The target is a YbaB/EbfC family nucleoid-associated protein from Nocardia.

Target sequence: MVSSMDELQEQVRRQLYRFQDLSDQMAAVRGRETSEDGAVTVEVDGNGALQDLRFSSAVSRMTPAEFERAVVGTSAAAARRAFERRAEIVNRFNEETAG

Starting minibinder: MEKTVRITKKALEELAELAAKNKKEAKKEIEELLGEFIEEAEDPDEWDDALEEGVDFIVESAEKEKKKQ

Here is the predicted structure of the unmutated complex.
Amino acid sequence: MVSSMDELQEQVRRQLYRFQDLSDQMAAVRGRETSEDGAVTVEVDGNGALQDLRFSSAVSRMTPAEFERAVVGTSAAAARRAFERRAEIVNRFNEETAG
Amino acid sequence: MEKTVRITKKALEELAELAAKNKKEAKKEIEELLGEFIEEAEDPDEWDDALEEGVDFIVESAEKEKKKQ
Repeated sequence: MVSSMDELQEQVRRQLYRFQDLSDQMAAVRGRETSEDGAVTVEVDGNGALQDLRFSSAVSRMTPAEFERAVVGTSAAAARRAFERRAEIVNRFNEETAG
Repeated sequence: MEKTVRITKKALEELAELAAKNKKEAKKEIEELLGEFIEEAEDPDEWDDALEEGVDFIVESAEKEKKKQ
């Protein structure tokens, strides 16, 4: 009776640890991309939210339209990278056997 | 040799907060950060539009981060 309750409590603790570990991995997901000319570097989190922006002197050689496209395009590429990593983490989590 | 301007996460958060109060001031702050690169530009009116889009992008990103928490 007590042994059965202890086993259930331990199983719950292991599941909480698995979910906490998943949450930590998801929070650590980053996608980082640099534009072709090196002018713009974008880092985003697992939801595509900006974490870091970096601009080089190559920006001075761009038109405003080129700059906007580079920022948007690089941000989208960084977000796609982050979504791929997030999907990999979730897939790995789901593939684990019950234990 | 190559100069870079970095806008850190802390700076992005500060810009988003500033933009919520005064978007014009946030745009001006970004313009100042990129100033050396933009001063070489030939088409200042078109840069004004690009900076406005940048402010909108930063605000949207900050709102995504808040929803995640």

All structures and outcomes here are computed, not measured, with each effect inferred by comparing how predicted interfaces score.

## Mutant 1

Thr8Asn + Glu53Arg in the starting binder is predicted to stabilize the complex, and this mutant becomes the incumbent, the design on which further replacements are made. Glu53, in the binder's third helix, lies against the target's Glu68, putting two negative charges together. Arginine keeps that contact and turns it into a salt bridge, which probably explains the gain. Binder loop position 8 only grazes target Gln51 and Asp52 with either side chain.

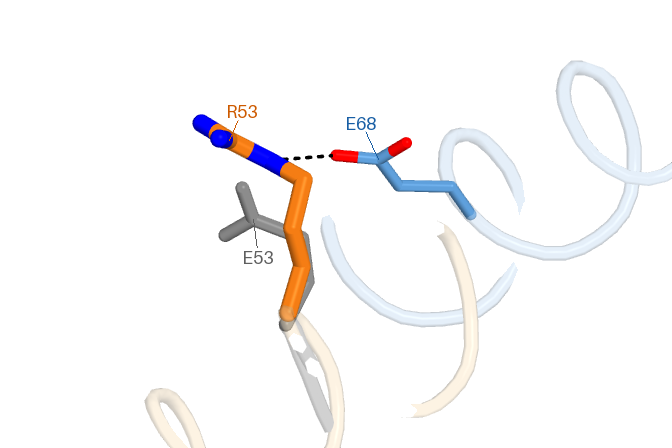
Glu53Arg beside target Glu68, with the old side chain in gray, the new one in orange and target residues in blue. Here and below, any dashes link polar atoms that lie close in one sampled model; a bond that most other predictions lack is treated as absent in the text.

## Mutant 2

With Val5Gly + Phe37Tyr + Glu65Asn, computed binding goes down sharply. The mutant cannot be placed reliably on the target, so only the old contacts offer clues. Val5, in the binder's strand, pairs its backbone with target Phe55, and flexible glycine may weaken that pairing. Phe37, in the second helix, covers target Phe55, Ser56, Ser57, Val59 and Ser60, where an added hydroxyl may fit poorly. Removing the charge of binder Glu65 near target Asp45 does not rescue the combination.

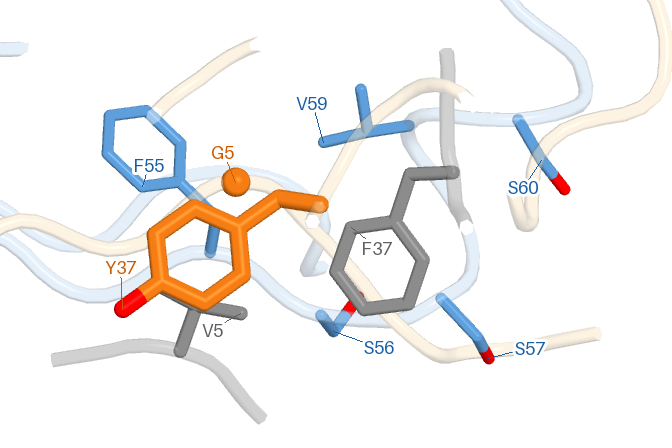
Phe37Tyr and Val5Gly superimposed on the incumbent's pose, with target Phe55, Ser56, Ser57, Val59 and Ser60.

## Mutant 3

Met1Ser + Arg6Glu + Glu46Asp is superior by the score, and all three replacements carry forward. Binder strand position 6 lies across the target's oppositely charged Asp52 and Arg54. Arginine bridges to Asp52 while sitting near the like charge of Arg54, and glutamate does the reverse, which may be the better bargain.

Binder residue 1 makes no lasting contact in either form, and Asp46 has less hold on target Pro64 than glutamate does. Elsewhere, binder Trp47 reaches target Thr63, Lys68 gains a salt bridge to target Asp45, and Phe37 leaves target Ser60.

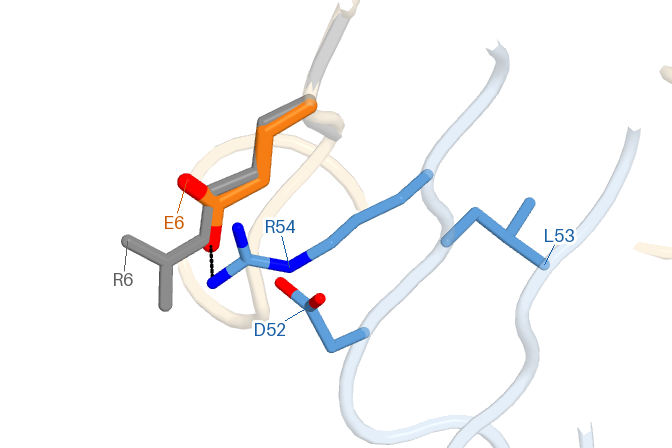
Arg6Glu with target Asp52, Leu53 and Arg54.

## Mutant 4

Phe37Asp + Ala41Tyr + Phe57Tyr makes the modelled interface deteriorate severely, leaving no dependable binding mode. Aspartate puts a charge where the binder's ring meets target Phe55 and Val59, a likely penalty because burying a carboxylate strips it of water. Tyrosine may also be too large for loop position 41, beside target Ser60, or too polar for position 57, which faces target Leu50, Val71 and Ser75.

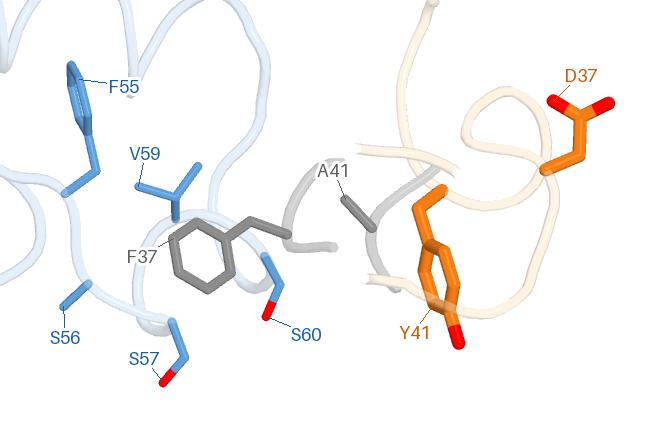
Phe37Asp and Ala41Tyr overlaid on the incumbent's pose, near target Phe55, Ser56, Ser57, Val59 and Ser60.

## Mutant 5

Predicted affinity falls steeply with Thr4Ile + Lys24Pro, and the binder's placement becomes uncertain. In the incumbent, Thr4 rests on target Ser56, while Lys24 has no regular partner on the target. Lys24 does belong to the second helix, however, and proline lacks the amide hydrogen that helical hydrogen bonding needs. Damage to the binder's own fold is therefore a plausible cause.

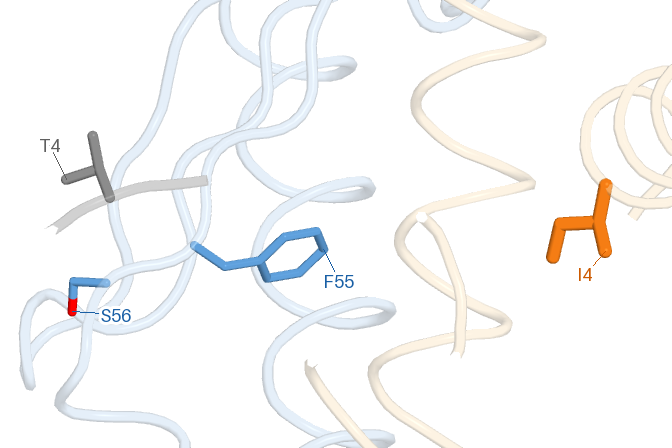
Thr4Ile laid over the incumbent's pose, with target Phe55 and Ser56.

## Mutant 6

Leu12His + Arg53Asn + Glu65Leu is far inferior by the score and yields no trustworthy pose. Leu12, in the binder's first helix, nestles against the target stretch from Leu50 to Leu53, and polar histidine is probably a poor substitute there. Asn53 also cannot supply the salt bridge to target Glu68. Any relief from removing binder Glu65 near target Asp45 is not enough to compensate.

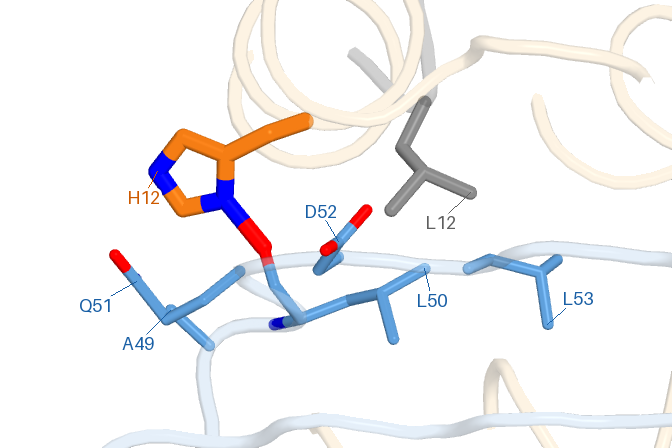
Leu12His with the target segment from Ala49 to Leu53.

## Mutant 7

Thr4Ile + Ala41Glu is predicted to destabilize the complex. Binder Ile4 keeps the contact with target Ser56 and adds one with Arg54. Glu41 loses alanine's contact with target Ser60, and binder Trp47 slips off target Thr63, suggesting that the loop prefers a small residue at 41. Because Ile4 is compatible with a defined pose here, Lys24Pro looks the likelier source of trouble in mutant 5.

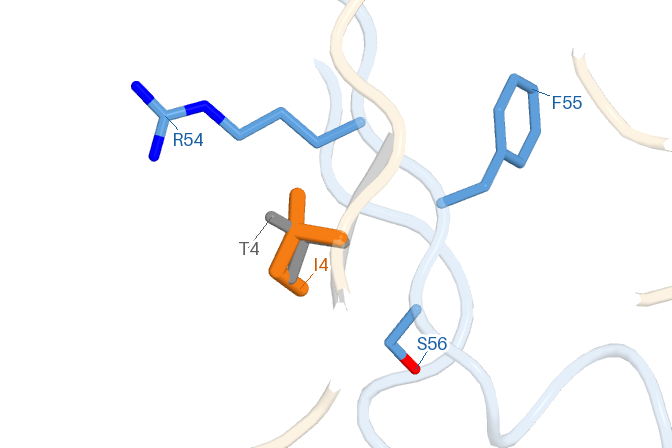
Thr4Ile alongside target Arg54, Phe55 and Ser56.

## Mutant 8

For Glu2Asp + Val5Ile + Glu6Ala, computed binding goes down a long way. Binder Glu2 hydrogen-bonds to target Ser56, whereas the shorter aspartate finds no steady partner. Ala6 still touches target Arg54 but gives up the salt bridge to it, along with the contact to Asp52. Ile5 preserves the backbone pairing with target Phe55, so the lost polar interactions seem the more likely explanation.

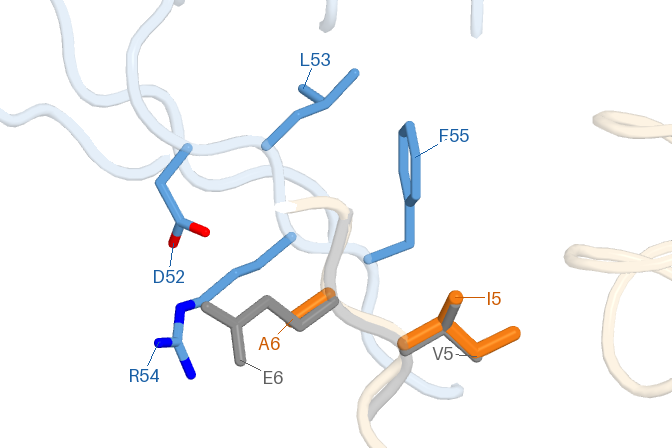
Glu6Ala and Val5Ile opposite target Asp52, Leu53, Arg54 and Phe55.

## Mutant 9

Trp47Phe + Ala50Pro is predicted to destabilize the complex greatly, and no reliable arrangement of the two chains emerges. Both positions lie early in the binder's third helix. Trp47 spans target Val59, Thr63, Pro64 and Phe67, and Ala50 also meets that proline. The smaller ring may leave this hydrophobic patch underfilled, while Pro50 may alter how the helix begins.

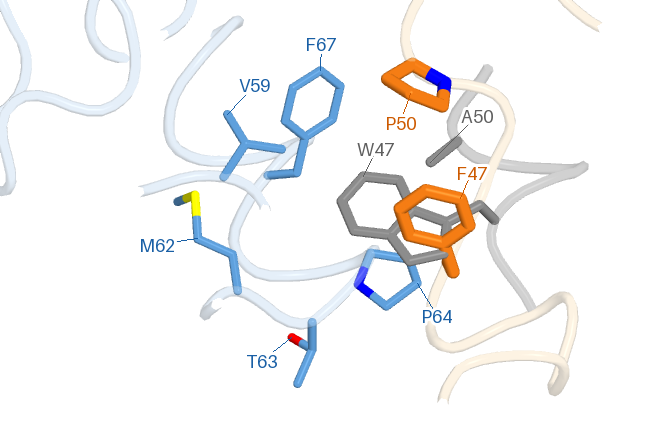
Trp47Phe and Ala50Pro placed on the incumbent's pose, with target Val59, Met62, Thr63, Pro64 and Phe67.

## Mutant 10

With Glu6Asp + Phe37Tyr, predicted affinity falls by a large margin. The contacts do not explain this. Binder Asp6 retains the salt bridge to target Arg54, although it loses glutamate's close packing against Asp52 and Arg54. Tyr37 keeps the old ring's partners, adds target Ser60 and hydrogen-bonds to the backbone of Ser57. Binder Thr4 and Ile58 gain contacts too, so a longer list of contacts need not mean a better prediction.

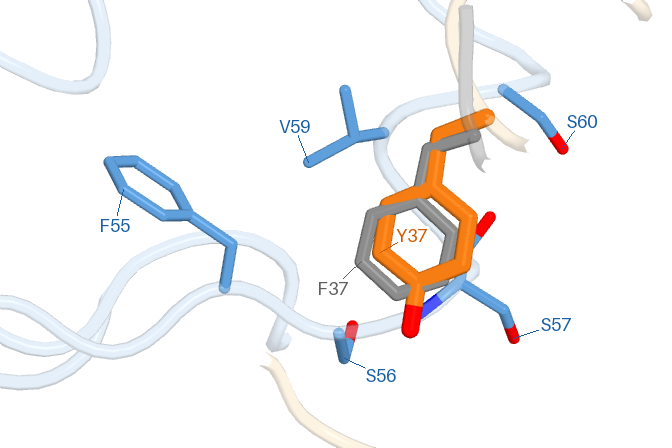
Phe37Tyr among target Phe55, Ser56, Ser57, Val59 and Ser60.

## Mutant 11

Ile7Phe + Glu65Lys is inferior to the incumbent by the score. Binder Phe7 maintains the backbone pairing with target Leu53 and now also presses against that residue. Lys65 removes a like charge near target Asp45 but forms no bridge to it.

The losses appear along the binder's third helix: Phe57 leaves target Leu50, Ser61 loses its hydrogen bond to that leucine's backbone, and Lys68 loses its salt bridge to target Asp45. The bulkier Phe7 may displace the helix, though Lys65 could contribute.

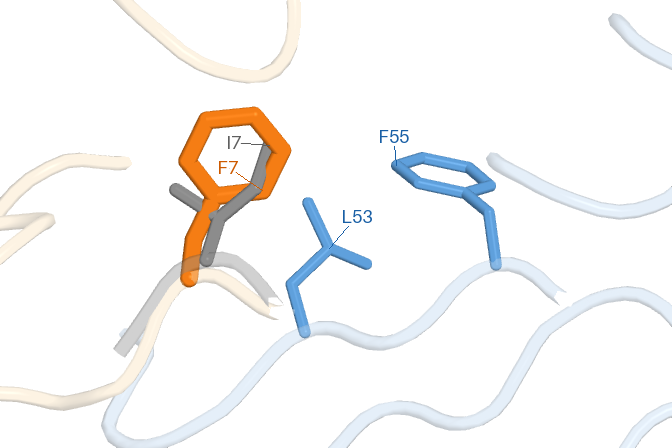
Ile7Phe next to target Leu53 and Phe55.

## Mutant 12

The modelled interface deteriorates badly with Thr4Ser + Trp47Tyr + Ala50Val, to the point that the pose is unresolved. Tyrosine offers a smaller, more polar ring than tryptophan to target Pro64 and Phe67, and branched valine suits a helix less well than alanine. Serine, replacing the threonine beside target Ser56, is a weaker strand former. Any of these could matter.

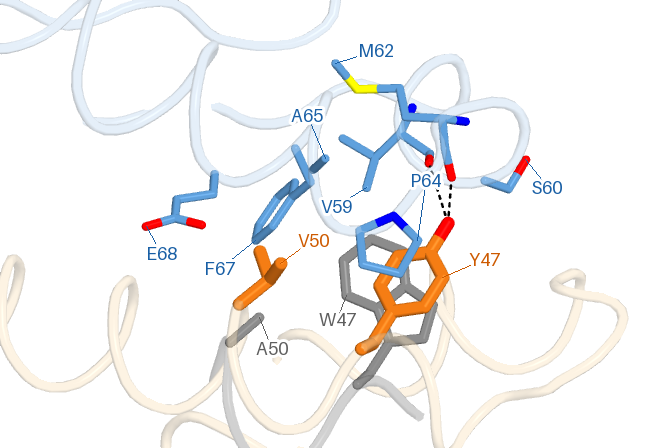
Trp47Tyr and Ala50Val with nearby target residues, including Val59, Pro64, Phe67 and Glu68.

## Mutant 13

Glu6Arg + Lys64Arg sends computed binding down. Binder position 6 returns to its starting state, bridging to target Asp52 and facing the like charge of Arg54. In the third helix, Lys64 only brushes target Gly48, and arginine makes similarly faint contact from Asn47 to Ala49. Together with mutant 3, this suggests that target Arg54 is the more useful partner for position 6, although neither comparison changes that position alone.

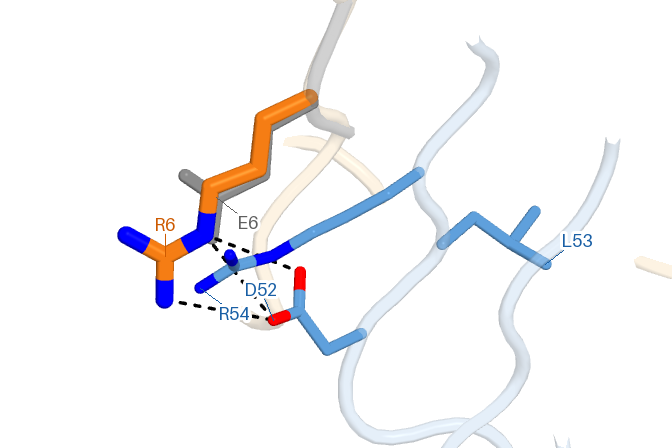
Glu6Arg across from target Asp52, Leu53 and Arg54.

## Mutant 14

Predicted affinity rises with Trp47Phe + Ala50Pro + Gly54Val, which becomes the incumbent. Gly54, in the binder's third helix, has no persistent target contact, but valine reaches the hydrophobic cluster of target Phe55, Phe67 and Val71. Phe47 keeps target Thr63, Pro64 and Phe67 while losing Val59, and Pro50 extends from target Pro64 to Phe67 and Glu68. Among other shifts, binder Ile7 settles against target Leu53 and Asp43 against target Pro64, while Phe57 leaves target Val71.

This mutant differs from mutant 9 only by Gly54Val, so valine is what turns a large predicted loss into a gain. It probably fills space that glycine leaves empty. Whether Phe47 and Pro50 help or are merely tolerated remains open.

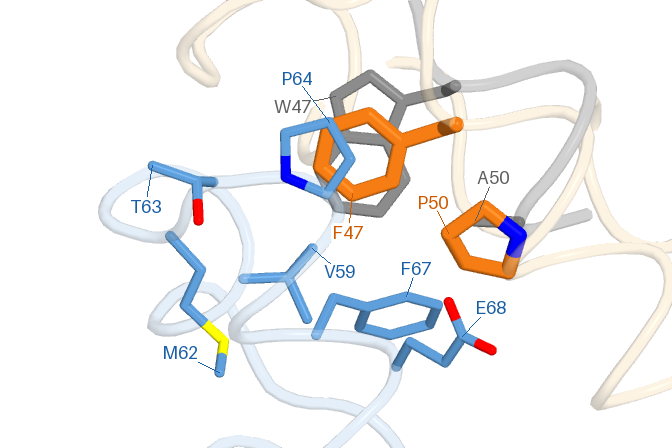
Trp47Phe and Ala50Pro with target Val59, Met62, Thr63, Pro64, Phe67 and Glu68.

## Mutant 15

Glu2Gln + Ile7Leu + Phe47Tyr proves much inferior by the score. In the incumbent, Glu2 hydrogen-bonds to target Ser57 and forms a salt bridge with Arg61, whereas neutral glutamine merely skims Ser56 and Ser57. Binder Leu7 holds the backbone pairing with target Leu53 but loses the packing against it. Tyr47 comes away from target Thr63, Pro64 and Phe67, perhaps because its hydroxyl is costly to bury. All three sites lose contacts, so none can be singled out.

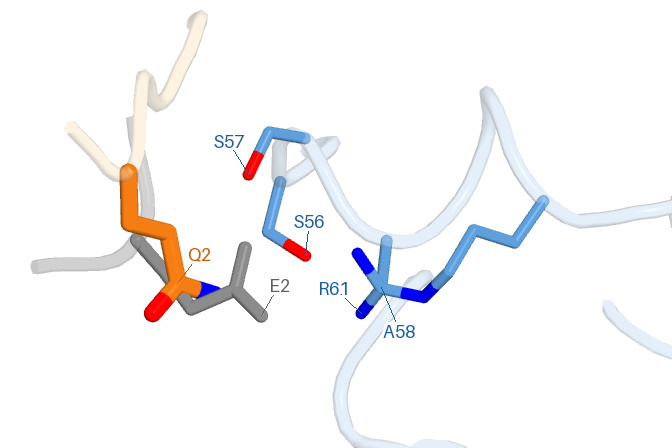
Glu2Gln near target Ser56, Ser57, Ala58 and Arg61.

## Mutant 16

With Phe57Ile + Lys64Ile, the modelled interface improves, and both replacements join the incumbent. Binder Phe57 lies against target Val42, Leu50 and Ser75, while the smaller isoleucine makes only light contact with Leu50, Val71 and Ser75. Ile64 keeps lysine's contact with target Ala49 and adds Asn47, and binder Arg53 again lies closely against target Glu68. The third helix may seat better with less bulk at 57 and a nonpolar residue at 64, but their shares cannot be separated.

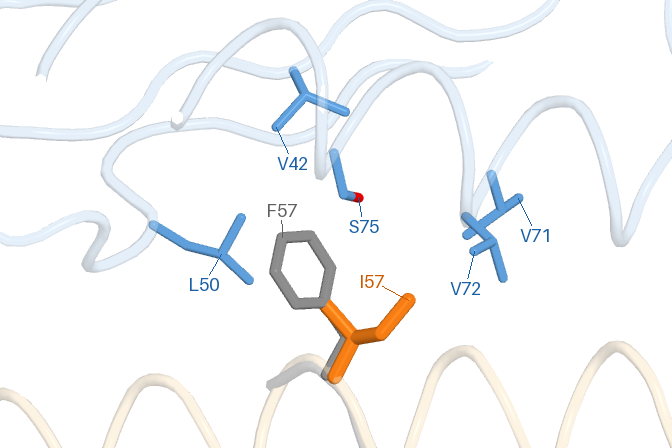
Phe57Ile with target Val42, Leu50, Val71, Val72 and Ser75.

## Mutant 17

Leu12Lys + Pro50Phe is predicted to destabilize the complex severely, and the binder has no well-defined position. Lysine brings a charge to the site where leucine meets target Leu50, Asp52 and Leu53. As with histidine in mutant 6, lost hydrophobic packing is a reasonable suspicion, despite the nearby aspartate. Phenylalanine may also overfill the space that binder Pro50 occupies against target Pro64, Phe67 and Glu68.

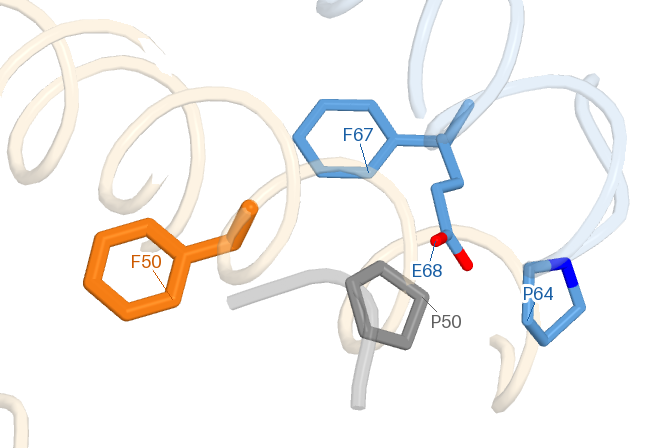
Pro50Phe mapped onto the incumbent's pose, with target Pro64, Phe67 and Glu68.

## Mutant 18

Computed binding goes down drastically with Phe37Ser + Ser61Trp, and no credible pose remains. Serine at 37 removes the ring that covers target Phe55, Ser56, Ser57 and Val59. Binder Ser61 sits close to target Leu50 and hydrogen-bonds to its backbone, a fit that tryptophan is unlikely to reproduce. The pair probably opens a cavity at one site and crowds the other.

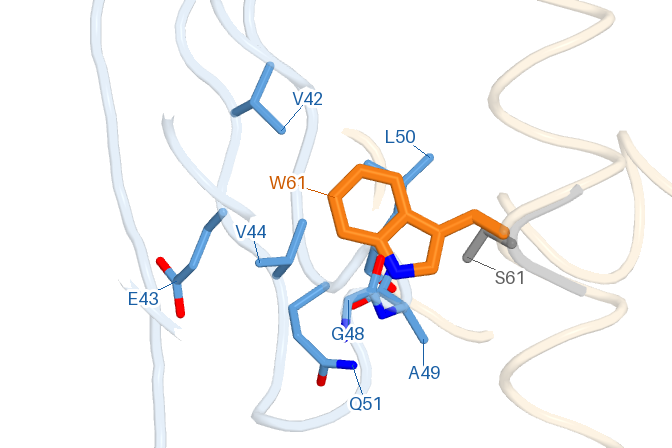
Ser61Trp superimposed on the incumbent's pose, with target Val42 to Val44 and Gly48 to Gln51.

## The resulting design

The best design overall is mutant 16, which is far superior to the start by the score. It carries Met1Ser + Arg6Glu + Thr8Asn + Glu46Asp + Trp47Phe + Ala50Pro + Glu53Arg + Gly54Val + Phe57Ile + Lys64Ile, and its interface is predicted with confidence.

Final sequence: SEKTVEINKKALEELAELAAKNKKEAKKEIEELLGEFIEEAEDPDDFDDPLERVVDIIVESAEIEKKKQ

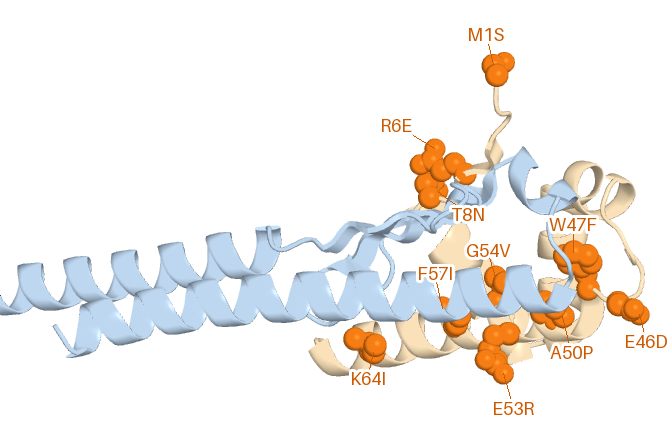
The whole final complex, with the target in pale blue, the binder in pale orange and side chains that differ from the start as orange spheres.

## What the target wants from a binder

The predictions favor a binder that pairs with the target's strand, with backbone hydrogen bonds from binder Lys3, Val5, Ile7 and Lys9 to target Ser57, Phe55, Leu53 and Gln51, respectively. Around that pairing they favor hydrophobic side chains of fitting size: Leu12 against target Leu50 and Leu53, Phe37 over target Phe55 and Val59, and Val54 against target Phe55, Phe67 and Val71. Val54 has the most direct support, and with it present, Phe47 and compact Pro50 suit the patch around target Pro64.

The favored charges complement the target: Glu2 for target Arg61, Glu6 for target Arg54, Arg53 for target Glu68 and Lys68 for target Asp45. Along the third helix, the best model also keeps a small hydrogen-bonding serine at 61 and has isoleucines at 57 and 64.

The things to avoid are inferred from combined replacements, so they are less certain individually. The predictions disfavor polar residues at binder positions 12 and 37, tyrosine in place of the rings at 37 and 47, and larger side chains at 7, 41 and 61 or an aromatic one at 50. They also disfavor shortening or neutralizing the glutamates at 2 and 6, putting glycine in the strand, and placing proline at 24.